The starting design was an 80-residue minibinder that laid two helices against a hemoglobin from Betaproteobacteria.

Target sequence: MSSNAIFFGWNRSLPGRERLSAEHFQEFVQYLAALQLRGSIDGFEPVFLEPHGGDLNGFILIRGEQAKLDALQASDDWVTHMTRAMLHLDGSGVARALTGDLVHGRMALWTGLIPSS

Starting binder sequence: GKLNIDDSDLSAEQQLVLQLAIAAVVVHEAAGEEINEEVIEEIVDQVSDFYDYLAEEFGDDDFEYLTRDEIREIVEDFLN

The two are predicted to dock like this:
Amino acid sequence: MSSNAIFFGWNRSLPGRERLSAEHFQEFVQYLAALQLRGSIDGFEPVFLEPHGGDLNGFILIRGEQAKLDALQASDDWVTHMTRAMLHLDGSGVARALTGDLVHGRMALWTGLIPSS
Amino acid sequence: GKLNIDDSDLSAEQQLVLQLAIAAVVVHEAAGEEINEEVIEEIVDQVSDFYDYLAEEFGDDDFEYLTRDEIREIVEDFLN
């Protein structure tokens, strides 16, 4: 299945690890910036959610070509960053995602699978 | 000097600087620091140094070099 993004999301810092989260966020943004200039990703957008009572409070959407994003997720540097994140973030996780025209394609598949009547 | 800044008007390099600045601000705030002019200067220096590293390591003919003053403008616009 086609995908053109990585969704990296988290709830919040584990209690007492907020400075570690801030420092790692800066290092991770620096890492993503280098990846973008290298052409490994097309871009990234950190998003902090306003308080809403749920267990997702922040995420970074990372856009790119499927083959490059797959290679990125298999790389030692990516795995190191994701493993570091687990040491200070509650509820962190990564999902394949799709945006733009791929959404329309997935919705067409979903619509075609709706049972008749 | 304004760049008519909203996210849709920023070049790719300017967006990278904005993301670097946001991350630096988060570190300073997590350390309990008030974002005053002294801290803003530290952020501008930190972002500018890293941007220069990126330009040296990955810059090509199409890379938009941003000066320290241009980086300061982005940082200050974000903080206002």

On the binder's first helix, Leu16 rested against target Ala33, Leu37 and Phe44, and Ala23 against target Phe25, Gln26 and Val29. Binder Gln19 reached the target strand at Phe44 and Pro46. From the second helix, Phe50 met target Gln30, while Leu54 and Phe58 covered the area around target Leu37. All structures, and the direction of every binding change, were computed and not checked by experiment.

## Candidate 1

A24E+A31Q+F50A+F58Y sharply reduced predicted binding. Binder Ala50 all but lost contact with target Gln30, and binder Glu24 replaced Gln46 as the hydrogen-bond partner of target Gln26. Binder Tyr58 kept the former packing. Removing the ring at position 50 was a plausible cause, though not an isolated one.

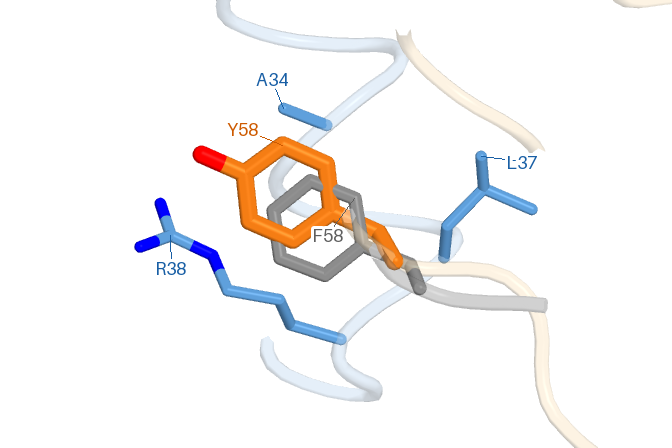
F58Y is shown beside target Ala34, Leu37 and Arg38, with the old side chain gray, the new one orange and target residues blue. Only one of the repeated predictions is pictured each time, with dashes for its possible hydrogen bonds; some don't hold up in repeat predictions, and the text doesn't count them.

## Candidate 2

With A23N, predicted affinity decreased greatly, and the binder could not be placed reliably. The alanine's methyl group had fitted against target Phe25, Gln26 and Val29, a site probably too tight and nonpolar for an amide.

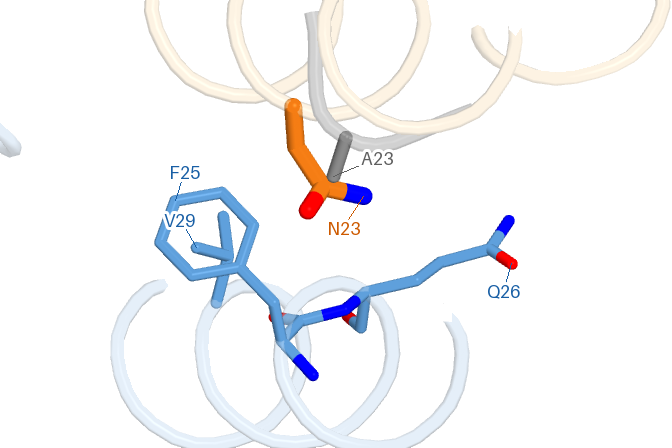
A23N is shown with target Phe25, Gln26 and Val29.

## Candidate 3

A23K+V27T+F58L had a strongly negative predicted effect, leaving no dependable model of the complex. A long, charged lysine probably fitted poorly beside target Phe25 and Val29, although the other substitutions also altered packing residues.

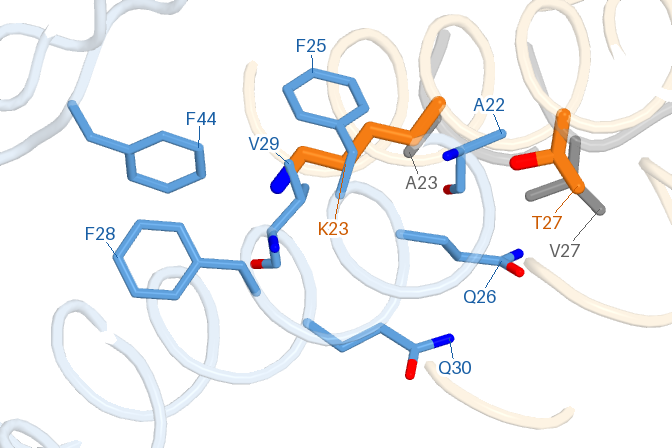
A23K+V27T is overlaid on the parent pose near target Ala22, Phe25, Gln26 and Val29.

## Candidate 4

F50Y left predicted binding essentially unchanged. The tyrosine ring still lay against target Gln30 and added a hydrogen bond to its backbone, whose benefit may have been offset by the cost of displacing water. Binder Phe50 was retained.

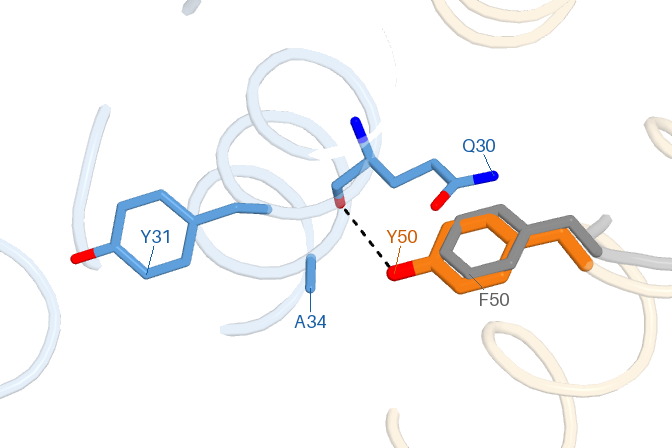
F50Y appears beside target Gln30, Tyr31 and Ala34.

## Candidate 5

L16Y+Q19I+F58I sent computed binding far down, and the binder's position became uncertain. Tyrosine may have been too bulky for the space binder Leu16 had occupied among target Ala33, Leu37 and Phe44, but its share of the loss was unresolved.

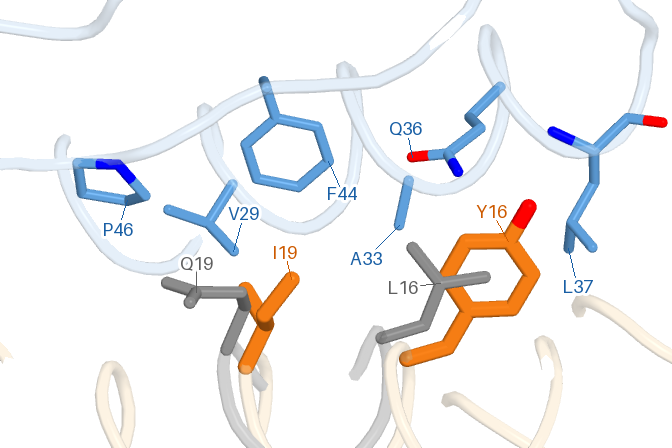
L16Y+Q19I is drawn with target Ala33, Leu37, Phe44 and Pro46.

## Candidate 6

For L16Y+A23L+A30D, predicted binding was greatly reduced, and no convincing arrangement emerged. Binder Leu16 and Ala23 had both pressed against the target helix, so enlarging them together may have held the chains apart.

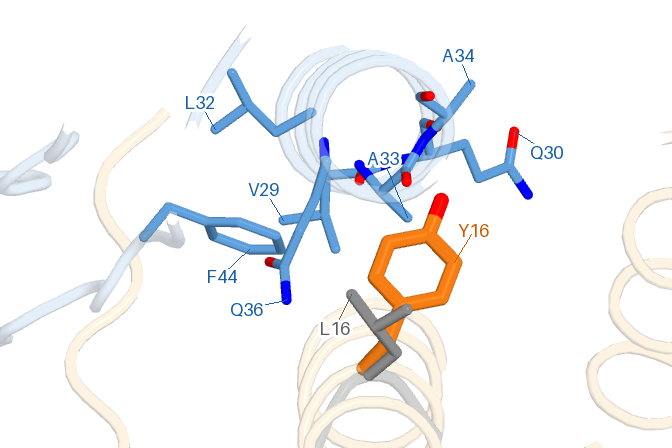
L16Y is overlaid on the parent pose near target Ala33, Gln36 and Phe44.

## Candidate 7

Q19N improved predicted binding. Asparagine, one methylene shorter than glutamine, kept the contacts with target Phe44 and Pro46 and added a hydrogen bond to the Phe44 backbone. The shorter reach apparently suited the strand. Binder Val26 also gained packing against target Phe25 and Phe48, while binder Leu16 lost target Phe44. This candidate became the parent sequence.

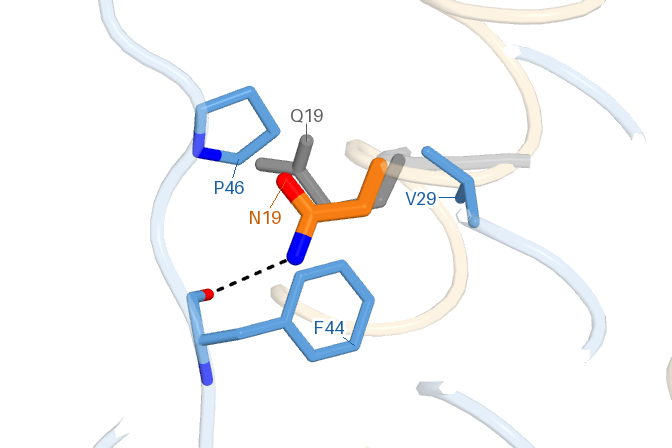
Q19N is shown with target Val29, Phe44 and Pro46.

## Candidate 8

The predicted effect of L16T+L20S+A23T+L54F was strongly negative, with no trustworthy bound structure. Three nonpolar side chains facing the target helix became hydroxyl-bearing ones, which probably weakened the hydrophobic face of the binder's first helix.

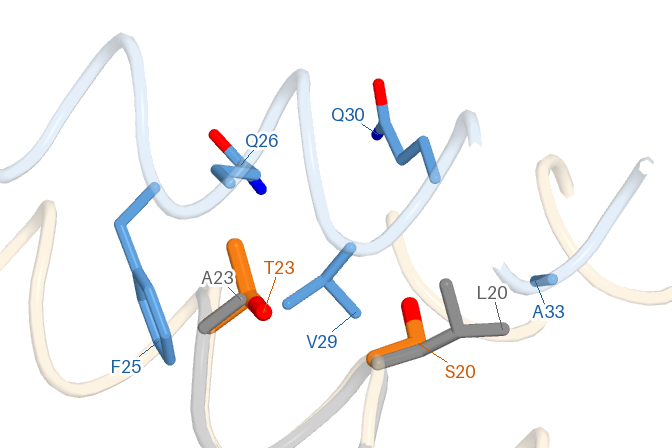
L20S+A23T is overlaid on the parent pose beside target Phe25, Val29 and Gln30.

## Candidate 9

A23Y+V27W+F58H markedly decreased predicted affinity, and the chains found no reliable fit. Binder Ala23 and Val27 had both lain against target Gln26, and two large aromatic rings probably could not sit so close to that helix.

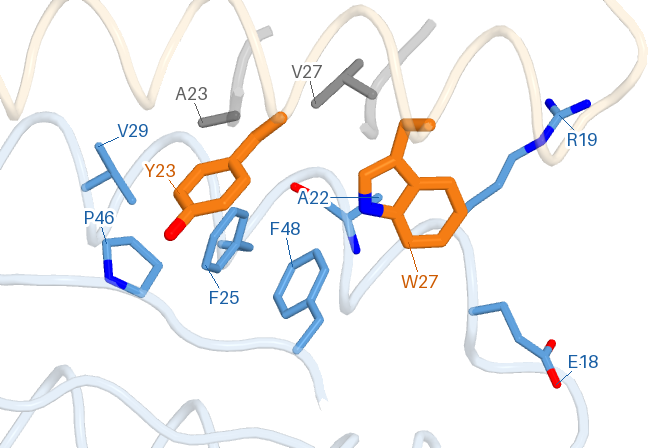
A23Y+V27W is overlaid on the parent pose near target Ala22, Phe25 and Val29.

## Candidate 10

With L16A+L20Y+V27Y, computed binding went down steeply. No dependable geometry was obtained, but alanine may have given up packing against target Leu37 while the tyrosines crowded target Gln26 and Gln30.

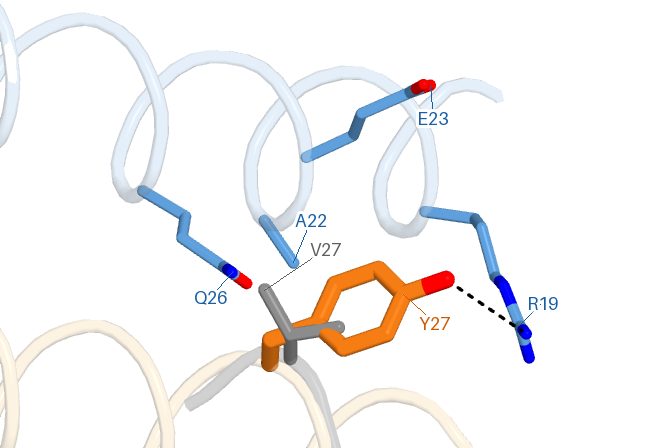
V27Y appears with target Arg19, Ala22, Glu23 and Gln26.

## Candidate 11

L16I+N19E+V26E greatly reduced predicted binding and left the docking uncertain. Charged glutamate cannot donate a hydrogen bond, as binder Asn19 may have done to target Phe44. At binder position 26 it also brought a charge toward target Phe25 and Phe48. Either could have contributed.

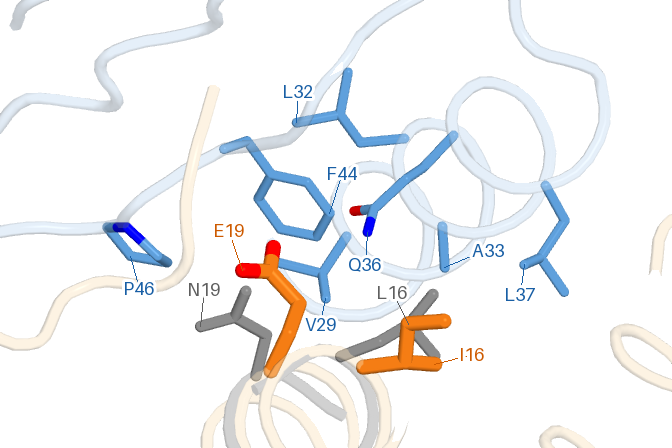
L16I+N19E is overlaid on the parent pose near target Ala33, Leu37, Phe44 and Pro46.

## Candidate 12

After L16V, predicted affinity stayed about the same. The shorter side chain kept contact with target Gln36 but lost Ala33 and Leu37, suggesting that leucine's full reach was dispensable. The substitution was not adopted from this candidate.

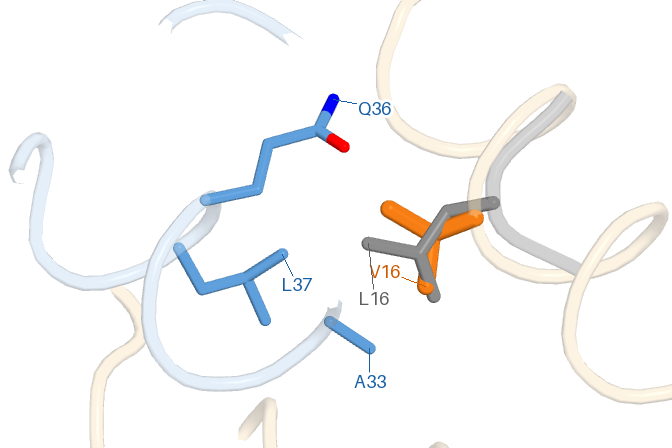
L16V is drawn with target Ala33, Gln36 and Leu37.

## Candidate 13

A12T+L16V+A31N+Q46E increased predicted affinity. Where the alanines had only grazed the target, binder Thr12 packed against target Gln36 and binder Asn31 hydrogen-bonded to target Arg19. Binder Gln15 also gained a hydrogen bond to target Gln36, whereas binder Glu46 remained marginal. Since L16V alone had been neutral, the new contacts toward the ends of the helix were the likelier explanation. All four substitutions entered the parent sequence.

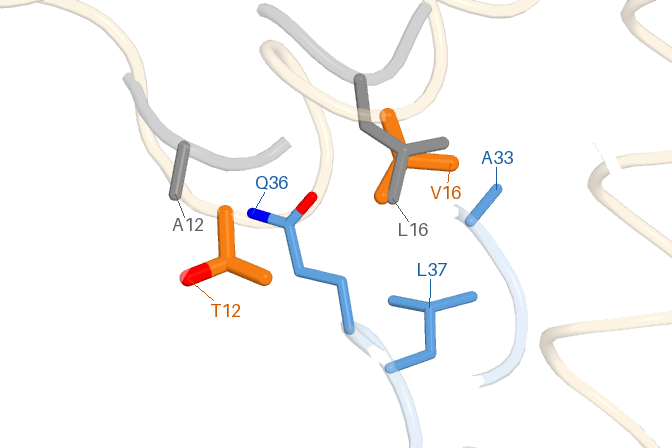
A12T+L16V is shown with target Ala33, Gln36 and Leu37.

## Candidate 14

F58E left computed binding roughly level and was set aside. The glutamate lost the ring's contact with target Ala34 but lay along target Arg38 and formed a salt bridge with it, apparently an even exchange.

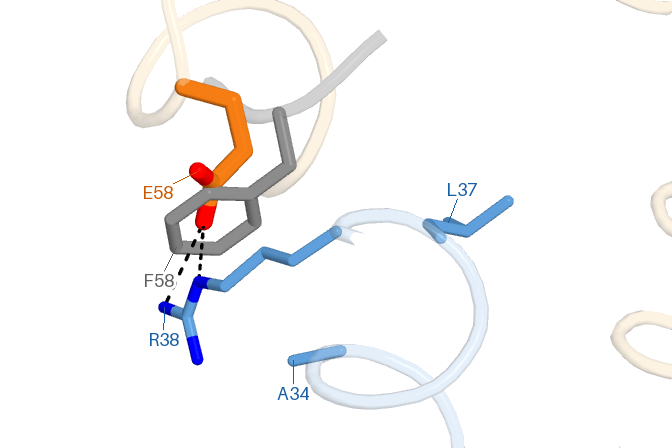
F58E appears beside target Ala34, Leu37 and Arg38.

## Candidate 15

N19I+F50S+F58Y had a large negative predicted effect, and no credible complex resulted. Isoleucine could not reproduce the side-chain hydrogen bond from binder Asn19 to target Phe44, and serine removed the ring that had covered target Gln30. Both losses may have mattered.

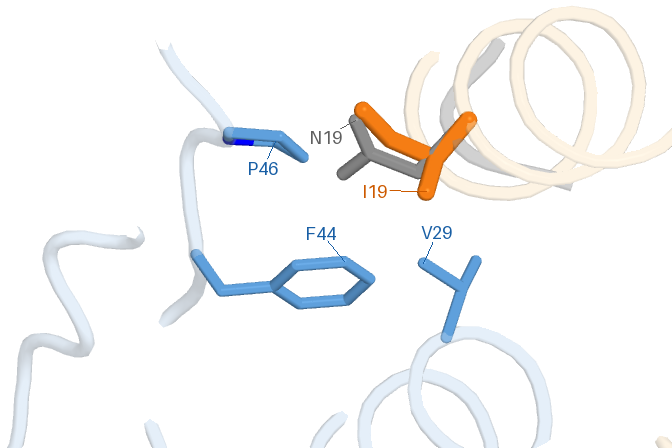
N19I is drawn with target Val29, Phe44 and Pro46.

## Candidate 16

With V16Q+V26F+F50L, predicted affinity decreased sharply. Binder Gln16 formed hydrogen bonds to target Gln36 and the Ala33 backbone, and binder Phe26 and Leu50 kept their predecessors' partners. However, binder Thr12, Leu20 and Leu54 lost packing against target Gln36, Gln30 and Leu37, respectively. The larger side chains may have unseated the surrounding interface.

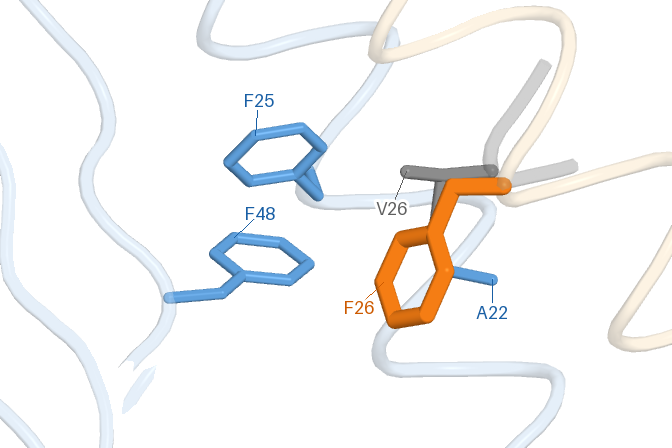
V26F is shown with target Ala22, Phe25 and Phe48.

## Candidate 17

F58E+D60V+F63E improved predicted binding. Binder Glu58 again paired with target Arg38. In the adjoining loop, Val60 packed against target Leu37, where aspartate had made no stable contact, while Glu63 gave up the contact that phenylalanine had made with that leucine. F58E alone had been neutral, so the gain probably required one or both loop substitutions. All three were carried into the parent sequence.

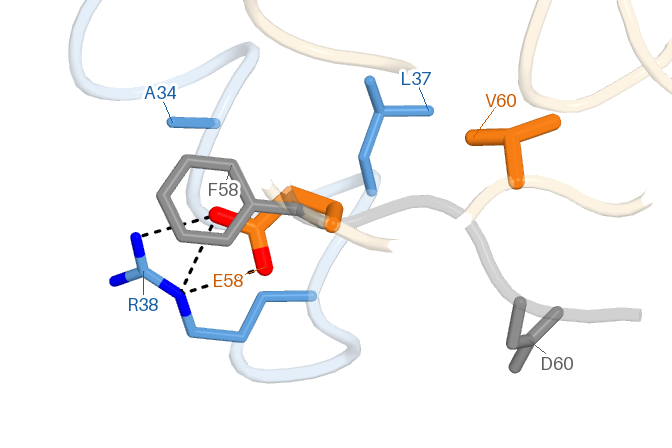
F58E+D60V appears with target Ala34, Leu37 and Arg38.

## Candidate 18

For I5T+D6Y+A30E, predicted binding was about unchanged, and the parent sequence was kept. Replacing binder Asp6 removed a like charge near target Glu45, but the packing of binder Ile5 against that residue also disappeared. Binder Glu30 touched target Glu18, Arg19 and Ala22 in place of a backbone hydrogen bond to Arg19. Gains and losses may have cancelled.

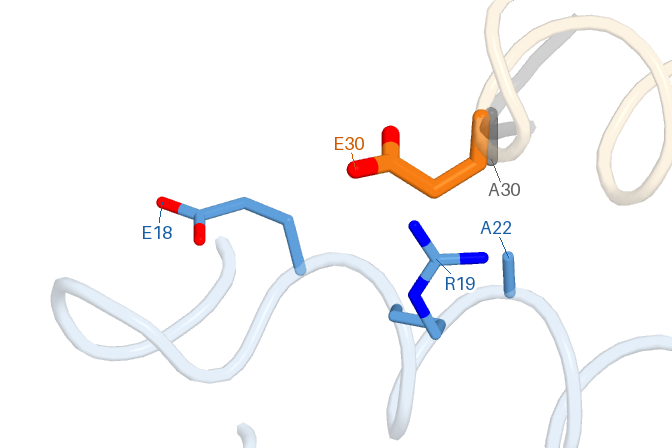
A30E is drawn with target Glu18, Arg19 and Ala22.

## Candidate 19

D6E+T12Y+V16N+L54V drove computed binding far down. Binder Tyr12 contacted target Asp42 instead of Gln36. Binder Asn16 gained a hydrogen bond to target Gln36 as binder Gln15 lost its own. Nonpolar packing also receded: binder Asn16 no longer reached target Leu37, binder Val54 missed target Ala33 and Ala34, and binder Val26 left target Phe25 and Phe48. These losses probably outweighed the contacts gained.

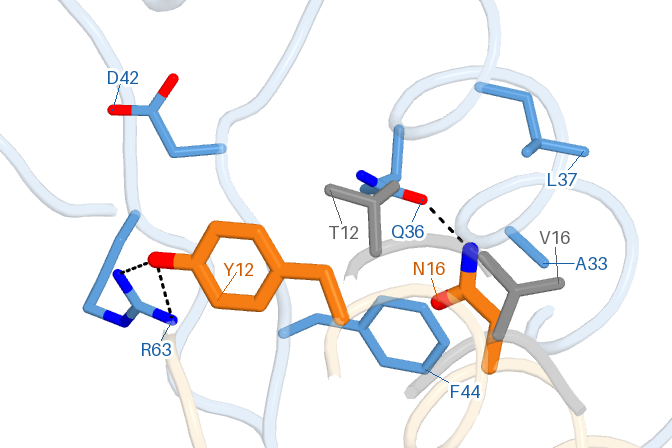
T12Y+V16N is shown with target Ala33, Gln36, Leu37 and Asp42.

## The final design

Candidate 17 was the best overall, carrying A12T+L16V+Q19N+A31N+Q46E+F58E+D60V+F63E. Its predicted binding was greatly improved over the starting design, and its interface was modelled with confidence.

Final binder sequence: GKLNIDDSDLSTEQQVVLNLAIAAVVVHEANGEEINEEVIEEIVDEVSDFYDYLAEEEGVDDEEYLTRDEIREIVEDFLN

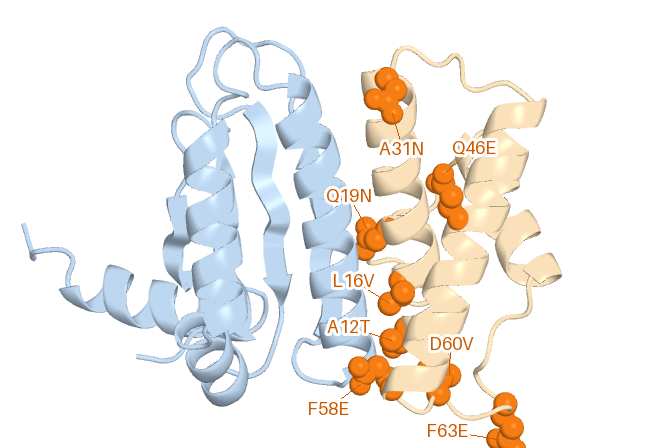
The whole final complex is shown with the target pale blue, the binder pale orange and side chains that differ from the start as orange spheres.

## What the target favored

The predictions favored a first helix with a compact nonpolar face: alanine at binder position 23 against target Phe25 and Val29, valine or leucine at 16, leucine at 20 and valines at 26 and 27. Asparagine at binder position 19, bonded to the target Phe44 backbone, gave the only gain traced to a single substitution. Binder Thr12 and Gln15 at target Gln36, and binder Asn31 at target Arg19, supplied polar flanks, though their contributions were not separated.

Beyond that helix, the predictions favored an aromatic ring at binder position 50 over target Gln30, with binder Leu54 and Val60 around target Leu37. Binder position 58 accepted either phenylalanine or glutamate beside target Arg38.

The predictions disfavored bulky or polar residues on the first helix's nonpolar face. Every candidate that replaced binder Ala23 or removed the ring at position 50 had much lower predicted affinity, although among these only A23N was tested alone. Extra hydrogen bonds did not appear to compensate for widespread loss of packing.